Swapping side chains on a minibinder against a bacterial redoxin

The target was a bacterial redoxin domain-containing protein, or possibly one domain of it: MNKMMPGTPMPMIEVDTLSGGKMQLGGKGWKFIVVYRGAHCPKCKDYLAKLEVLRAAYAADGIEILVLSADSADRARPFIEDSEWTAEVGVDLSIPQMVELGLYISQPRDEQEAPRPFAEPAHYVVNDDGLVHMLDMSNVPFMRPDPEALLAGIRFHREKGFPIRGRLEA

The starting design was a 70-residue minibinder: GSEDEKEEFEDILEYLKENNEEAYKYALKLYEKGASLSDAYLIVLKYEKNGYPALRKILKKFRKRKKKRR

Predicted starting complex, target first:
């Protein structure tokens, strides 16, 4: 099992987007990367709606929010429209890419839940140097960082110059 | 942009002036000091019981106004 460690470079992973473009997860620049479970996840829809409300506030502080899942574009499109999220969405995140990100991967219970394996919730804050500054992973859709608290926390860390924590390898 | 962020902050100030005088005074003070739009958002969420619905409404109104000017 590959553990994502704080303070390491965010992998240079590229995925397709709903609009037919590309989304790069790595590289410089503050990013809040959100991996959601897929169209079968109502709680993910609620979370994306909160992110949309706060997207301008994040952007005002130089933080881009990137949202992606393993869903195909066809499955993601109606779900995203219903969530009111209006920025780009990464699609077709592959199992090798999920492994590289250190994601928890679930097999669907049946075809009614989802047509393919999917990632459980994961959240990364990448700092201006392209390093993983903060992260939060869970295996249930209702355990996610509160986006308002996270924004305040990022601002506080930048203001005080706090170091990246959790870097000791054991 | 920066101009759009300033307009949106002012929309939030207008909402607070009508709905929460204490939060309005605090937000206005930060606005006059050049605070980020994120400060305005966080103030609404801290002081308003239904903060997300309020911000969503403000955002939709702002986006509609922006579309008409194009």
């Amino acid at each position: 099992m590959n553990k994502m460690m704080p303070g390491t470079p965010m992998p240079m992973i590229e995925v397709d987007t709903l609009s037919g473009g590309k989304m790069q997860l790595g590289g410089k620049g503050w990013k809040f990367i959100v991996v959601y479970r897929g169209a079968h996840c109502p709680k993910c829809k609620d979370y994306l709606a909160k992110l949309e409300v706060l997207r301008a506030a994040y952007a005002a502080d130089g933080i881009e929010i990137l949202v992606l899942s393993a869903d195909s574009a066809d499955r993601a499109r109606p779900f995203i429209e219903d969530s009111e999220w209006t920025a780009e969405v990464g699609v077709d995140l592959s199992i090798p890419q999920m492994v590289e990100l250190g994601l928890y991967i679930s097999q669907p219970r049946d075809e009614q839940e989802a047509p393919r394996p999917f990632a459980e919730p994961a959240h990364y804050v990448v700092n201006d140097d392209g390093l993983v500054h903060m992260l939060d992973m869970s295996n249930v859709p209702f355990m996610r960082p509160d986006p308002e608290a996270l924004l305040a926390g990022i601002r506080f860390h930048r203001e005080k110059g706090f170091p990246i924590r959790g870097r000791l390898e054991a | 942009g920066s101009e759009d962020e300033k307009e949106e902050f002012e929309d939030i100030l207008e909402y607070l002036k009508e709905n929460n005088e204490e939060a309005y005074k605090y937000a206005l003070k930060l606005y006059e000091k050049g605070a980020s739009l994120s400060d305005a958002y966080l103030i609404v969420l801290k002081y308003e019981k239904n903060g997300y619905p309020a911000l969503r409404k403000i955002l939709k109104k702002f986006r509609k106004r922006k579309k008409k000017r194009r």

The site was mostly helical. On the target, the stretch from A49 to D61 offered small alanines and the hydrophobic V53 and L54, with charged residues among them. A second stretch ran from D146 to R158, and E84 lay in a loop. Every structure and binding effect described here came from computation, and none was measured.

The starting binder met this surface mainly with its third helix, which included L37 to L45, and its fourth, which included Y52 to R63. At each step, a variant was compared with the baseline, the best design up to that point.

Step 1, L45F, was predicted to diminish binding sharply. Binder L45, in the third helix, had packed against target E148, whereas the variant could not be placed on the target with confidence. Phenylalanine is larger and more rigid than leucine, and the interface as it stood may have been unable to accommodate the ring.

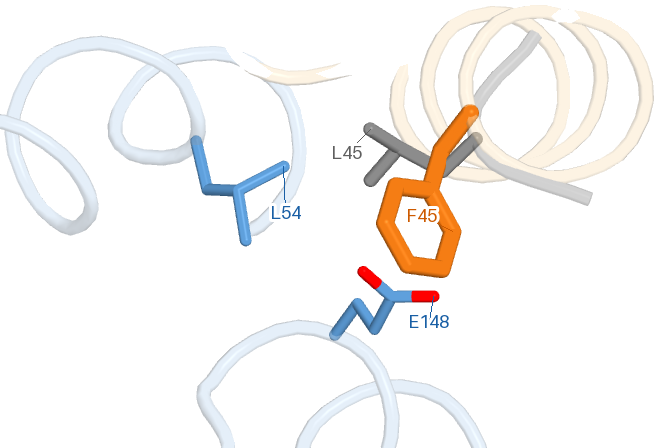
L45F is overlaid on the earlier design's pose near target L54 and E148, with the old side chain gray, the new one orange and target residues blue. Dashes in these pictures mark polar contacts in a single prediction; the description keeps to bonds found in a majority of the models.

Step 2, L37I, scored far below the baseline. Binder L37 had rested on target A56, and with isoleucine there was no reliable model of the complex. The two residues are equally large, but isoleucine branches closer to the backbone, which may have spoiled a close fit against the small alanine.

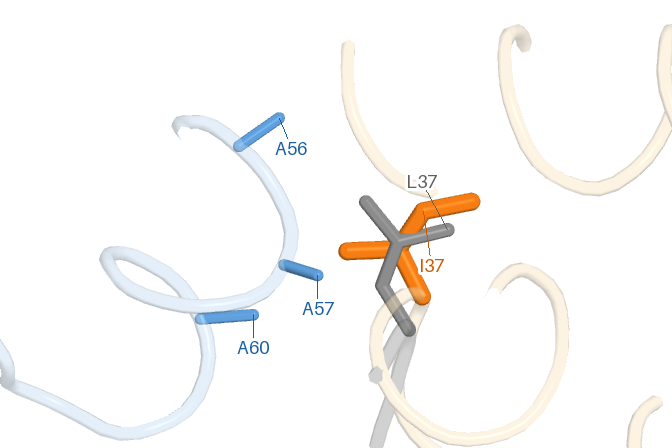
L37I is shown with target A56, A57 and A60.

Step 3, L42I, brought a large predicted loss. Binder L42 had lain against target L151 and A152 and the side chains of E148 and R155. The variant's binding mode was uncertain, suggesting that this patch depended on the shape of leucine as well as its hydrophobicity.

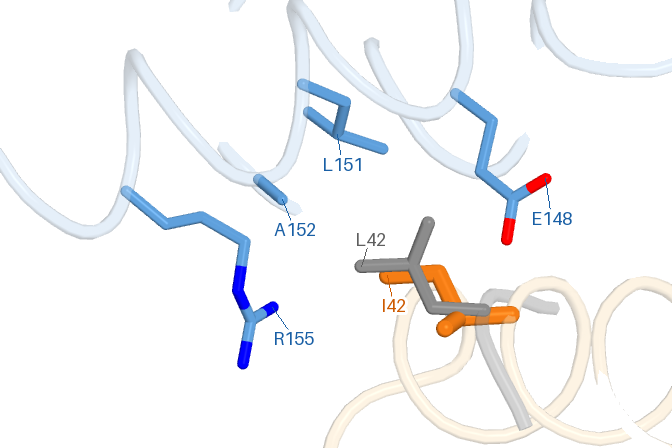
L42I appears beside target E148, L151, A152 and R155.

In step 4, L42E was expected to reduce affinity greatly. Glutamate might in principle have paired with target R155, but no dependable complex emerged. A likely cost was putting a negative charge against the nonpolar L151 and A152, with the acidic E148 alongside.

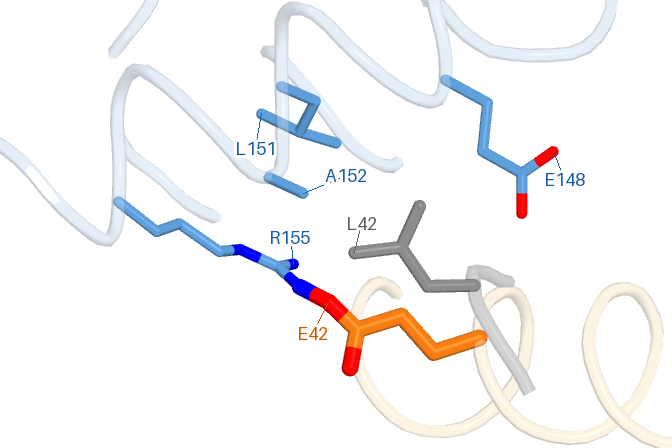
L42E is drawn among target E148, L151, A152 and R155.

Step 5, D39F, was predicted to impair binding severely. Binder D39, in the third helix, had formed a salt bridge with target R155. Phenylalanine cannot supply that charge pairing, which may be why the variant found no convincing position on the target.

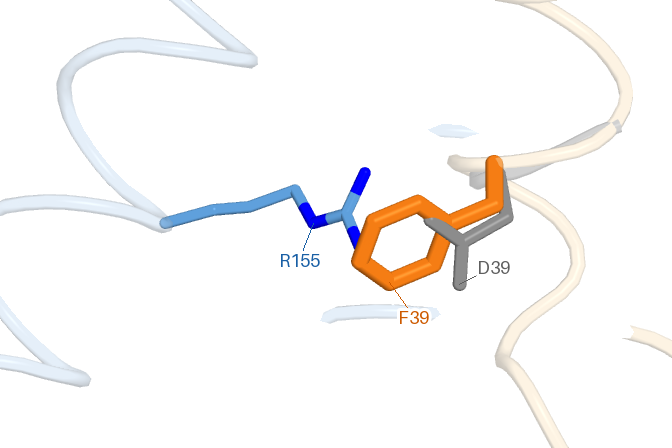
D39F is superimposed on the earlier design's pose next to target R155.

Step 6, L42P, also scored far below the baseline, with no trustworthy bound structure. Proline lacks both leucine's reach toward target L151 and A152 and the backbone NH that a helix needs for hydrogen bonding. It probably weakened the contact and the third helix together.

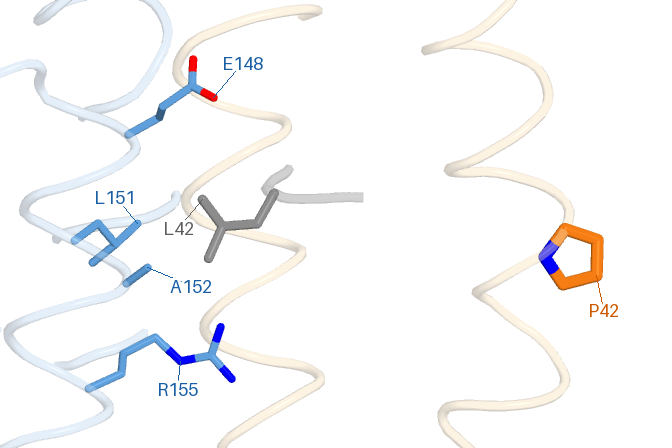
L42P is laid onto the earlier design's pose with target E148, L151, A152 and R155.

In step 7, R63F gave a steep predicted loss. Binder R63, in the fourth helix, had formed a salt bridge with target E52 while sitting near the like-charged R55. Phenylalanine removed the charge behind both interactions, and the complex became uncertain. The attraction had perhaps been worth more than the repulsion cost.

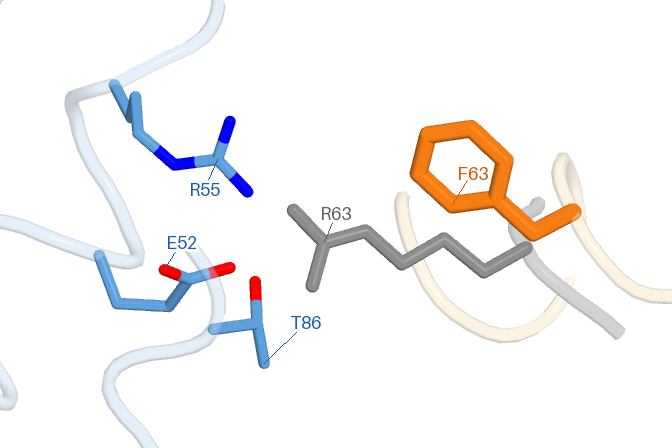
R63F is shown with target E52, R55 and T86.

Step 8, R56M/K60S, was expected to reduce affinity heavily. In the binder's fourth helix, R56 had packed on target V53 and formed a salt bridge with E84, which K60 only grazed. The variant had no reliable placement. Losing both positive charges near E84 was a plausible cause, although the two swaps could not be judged separately.

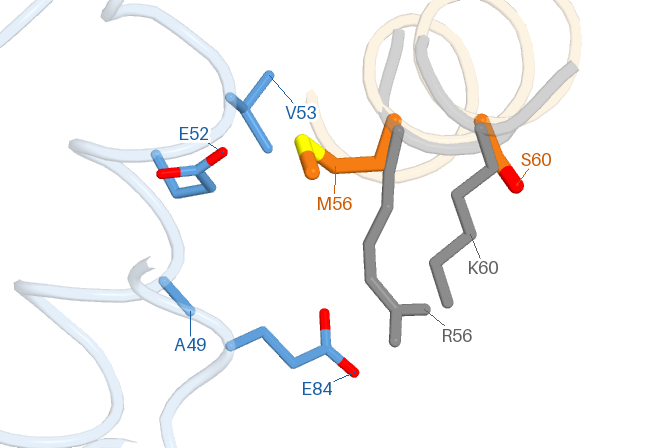
R56M/K60S is overlaid on the earlier design's pose near target A49, E52, V53 and E84.

Step 9, S36K, was predicted to boost binding. Binder S36, in the loop before the third helix, had hydrogen-bonded to target D61. The lysine gave up that bond and lay near target R158, another positive charge, so its contacts did not explain the gain. The S36K design became the baseline.

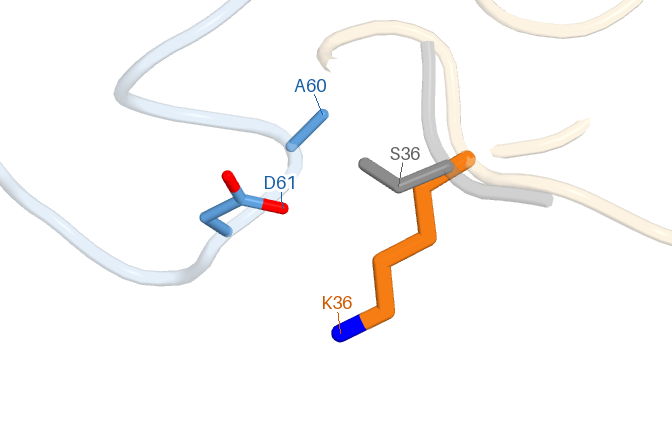
S36K appears with target A60 and D61.

Step 10 applied L45F to this baseline, and it scored far below it. Binder L45 had still been packing on target E148, and the phenylalanine variant again lacked a credible bound structure. Lysine at binder position 36 had apparently not made the ring any easier to fit.

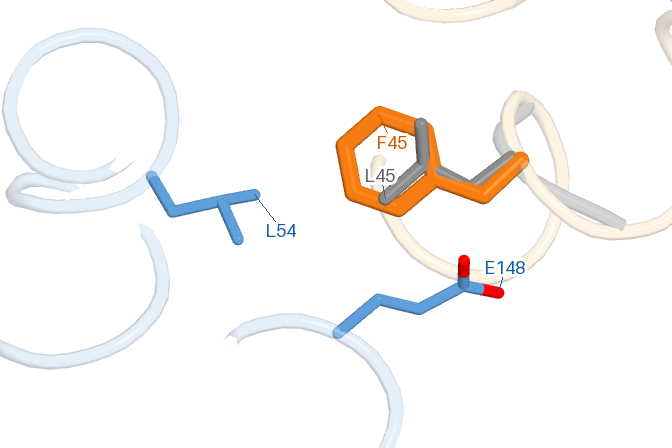
L45F is superimposed on the earlier design's pose beside target L54 and E148.

Step 11, R56G, was predicted to impair binding greatly, and the model of the complex was unreliable. Glycine has no side chain to cover target V53 or pair with E84, and it tends to destabilize helices. Together with step 8, this suggested that the binder needed arginine's length and charge here.

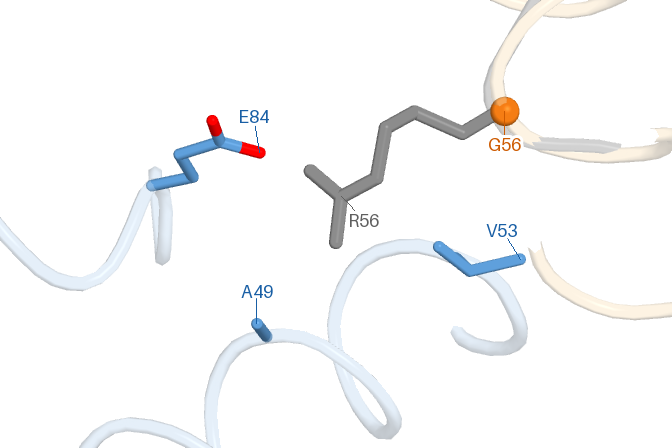
R56G is drawn with target A49, V53 and E84.

In step 12, L42R/K46G produced a large predicted loss. In this baseline, binder L42 had packed on target L151, A152 and R155, while K46 had only brushed E148. The variant could not be positioned with confidence. Arginine may have been repelled by target R155, and glycine may have loosened the third helix, but neither was tested alone.

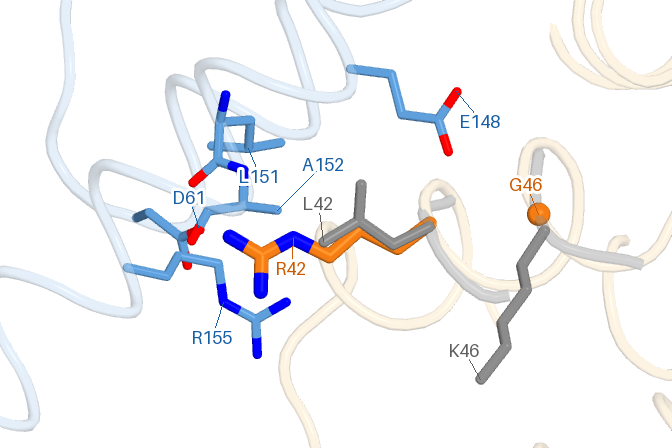
L42R/K46G is laid onto the earlier design's pose with target D61, E148, L151, A152 and R155.

Step 13, E8D, was expected to reduce affinity sharply. Binder E8, in the first helix, had made only glancing contact with target A56, too little to explain why the variant had no dependable binding mode. Aspartate keeps the charge but is shorter and less suited to helices, so the effect may have arisen within the binder.

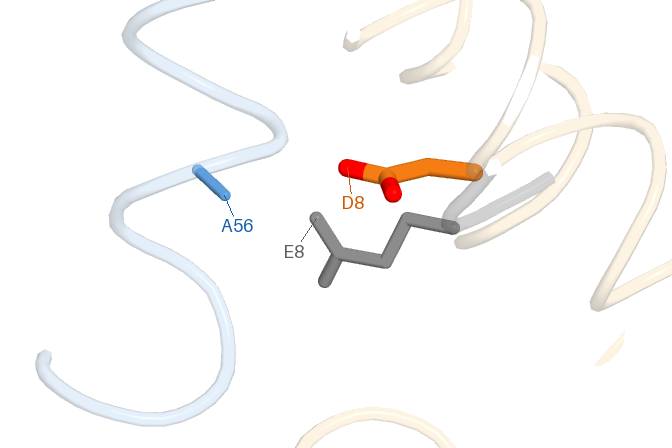
E8D is shown next to target A56.

Step 14, E8L/P53D, was predicted to improve binding greatly. Binder L8 skimmed target A56 just as the glutamate had, and binder position 53, in the fourth helix, made no lasting target contact as either proline or aspartate. Elsewhere, binder Y41 gained a hydrogen bond to the backbone of target V53, and binder L42 lost its packing on L151. The swaps may have acted indirectly by adjusting how the helices sat, though neither could be credited alone. Both were carried into the new baseline.

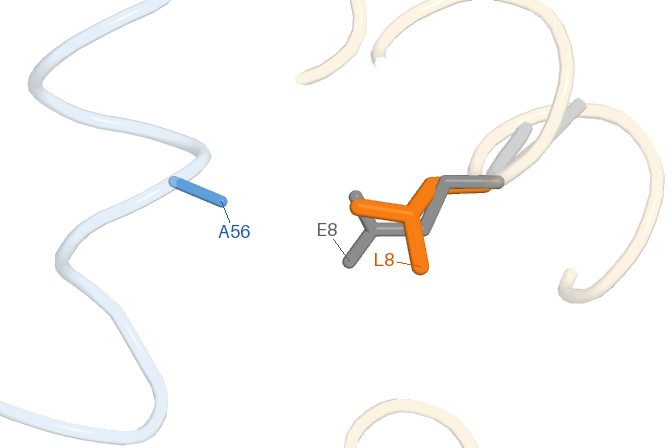
E8L is shown beside target A56.

Step 15 applied L45F to that baseline and gave a predicted gain. Where binder L45 had packed only on target E148, the ring also reached the hydrophobic L54. Other binder residues gained contacts too: S38 hydrogen-bonded to target R155, Y52 hydrogen-bonded to D146, and L42 packed on E148 again. This swap had scored far below the baseline in steps 1 and 10, so E8L/P53D had presumably altered the fit enough to admit the ring. L45F was kept.

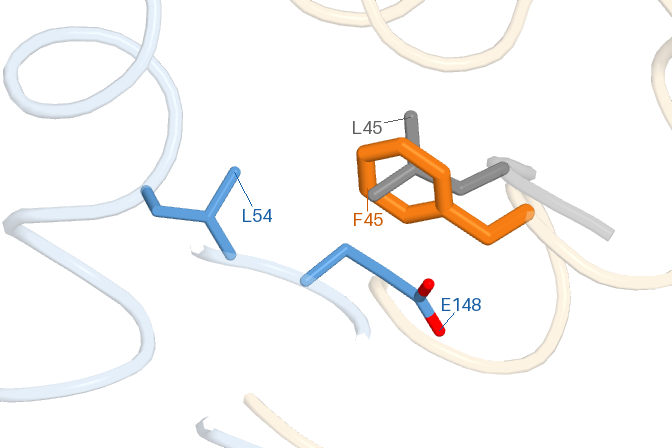
L45F appears with target L54 and E148.

Step 16, I43V, scored about level with the baseline. Neither isoleucine nor the smaller valine held a steady target contact from this spot in the binder's third helix, which was consistent with the lack of effect. The baseline retained I43.

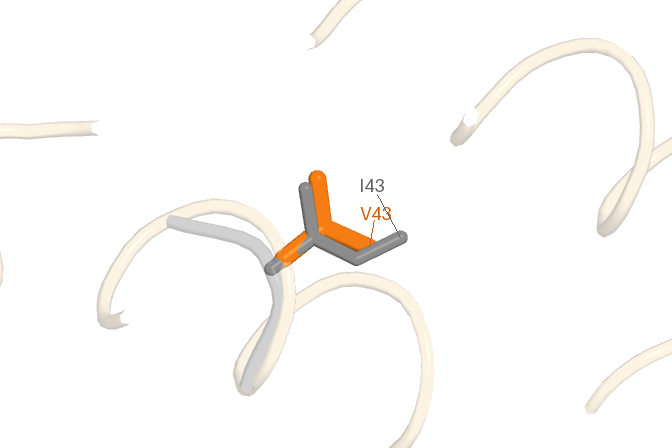
I43V is shown with no target residue close enough to be drawn.

The best design overall carried E8L/S36K/L45F/P53D. It had a confidently modelled interface and was predicted to bind far better than the starting design: GSEDEKELFEDILEYLKENNEEAYKYALKLYEKGAKLSDAYLIVFKYEKNGYDALRKILKKFRKRKKKRR

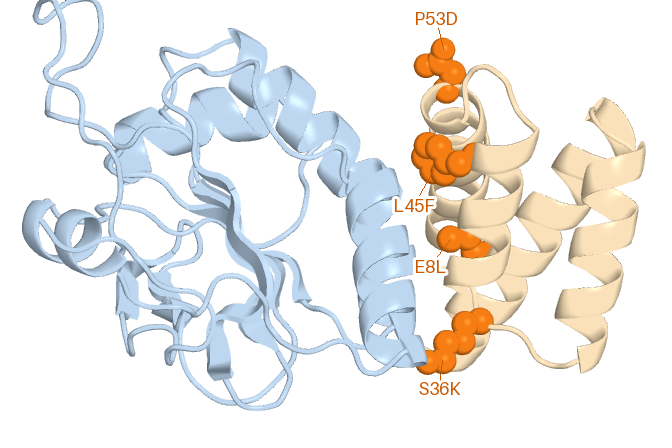
The whole final complex shows the target in pale blue, the binder in pale orange and the side chains that differ from the start as orange spheres.

For this target, the predictions favored closely fitted hydrophobic side chains flanked by salt bridges. Binder L37 covered target A56, and binder L42 lay against E148, A152 and R155, with leucine preferred over every alternative tried at both positions. Binder Y41 and Y52 combined packing on target V53 and L54 with hydrogen bonds, binder L55 and L59 added cover over V53, and binder S38 hydrogen-bonded to D61 and R155, though none of these was varied. The favored charges were an acid at binder position 39 for target R155 and arginines at 56 and 63 for target E84 and E52.

The predictions also favored binder K36 and the L8/D53 pair, for reasons their own contacts left unclear, and favored F45 against target L54 only once that pair was present. They argued against isoleucine at binder positions 37 and 42, a charge or proline at 42, aspartate at 8, and trading any of the salt-bridging residues for an uncharged one.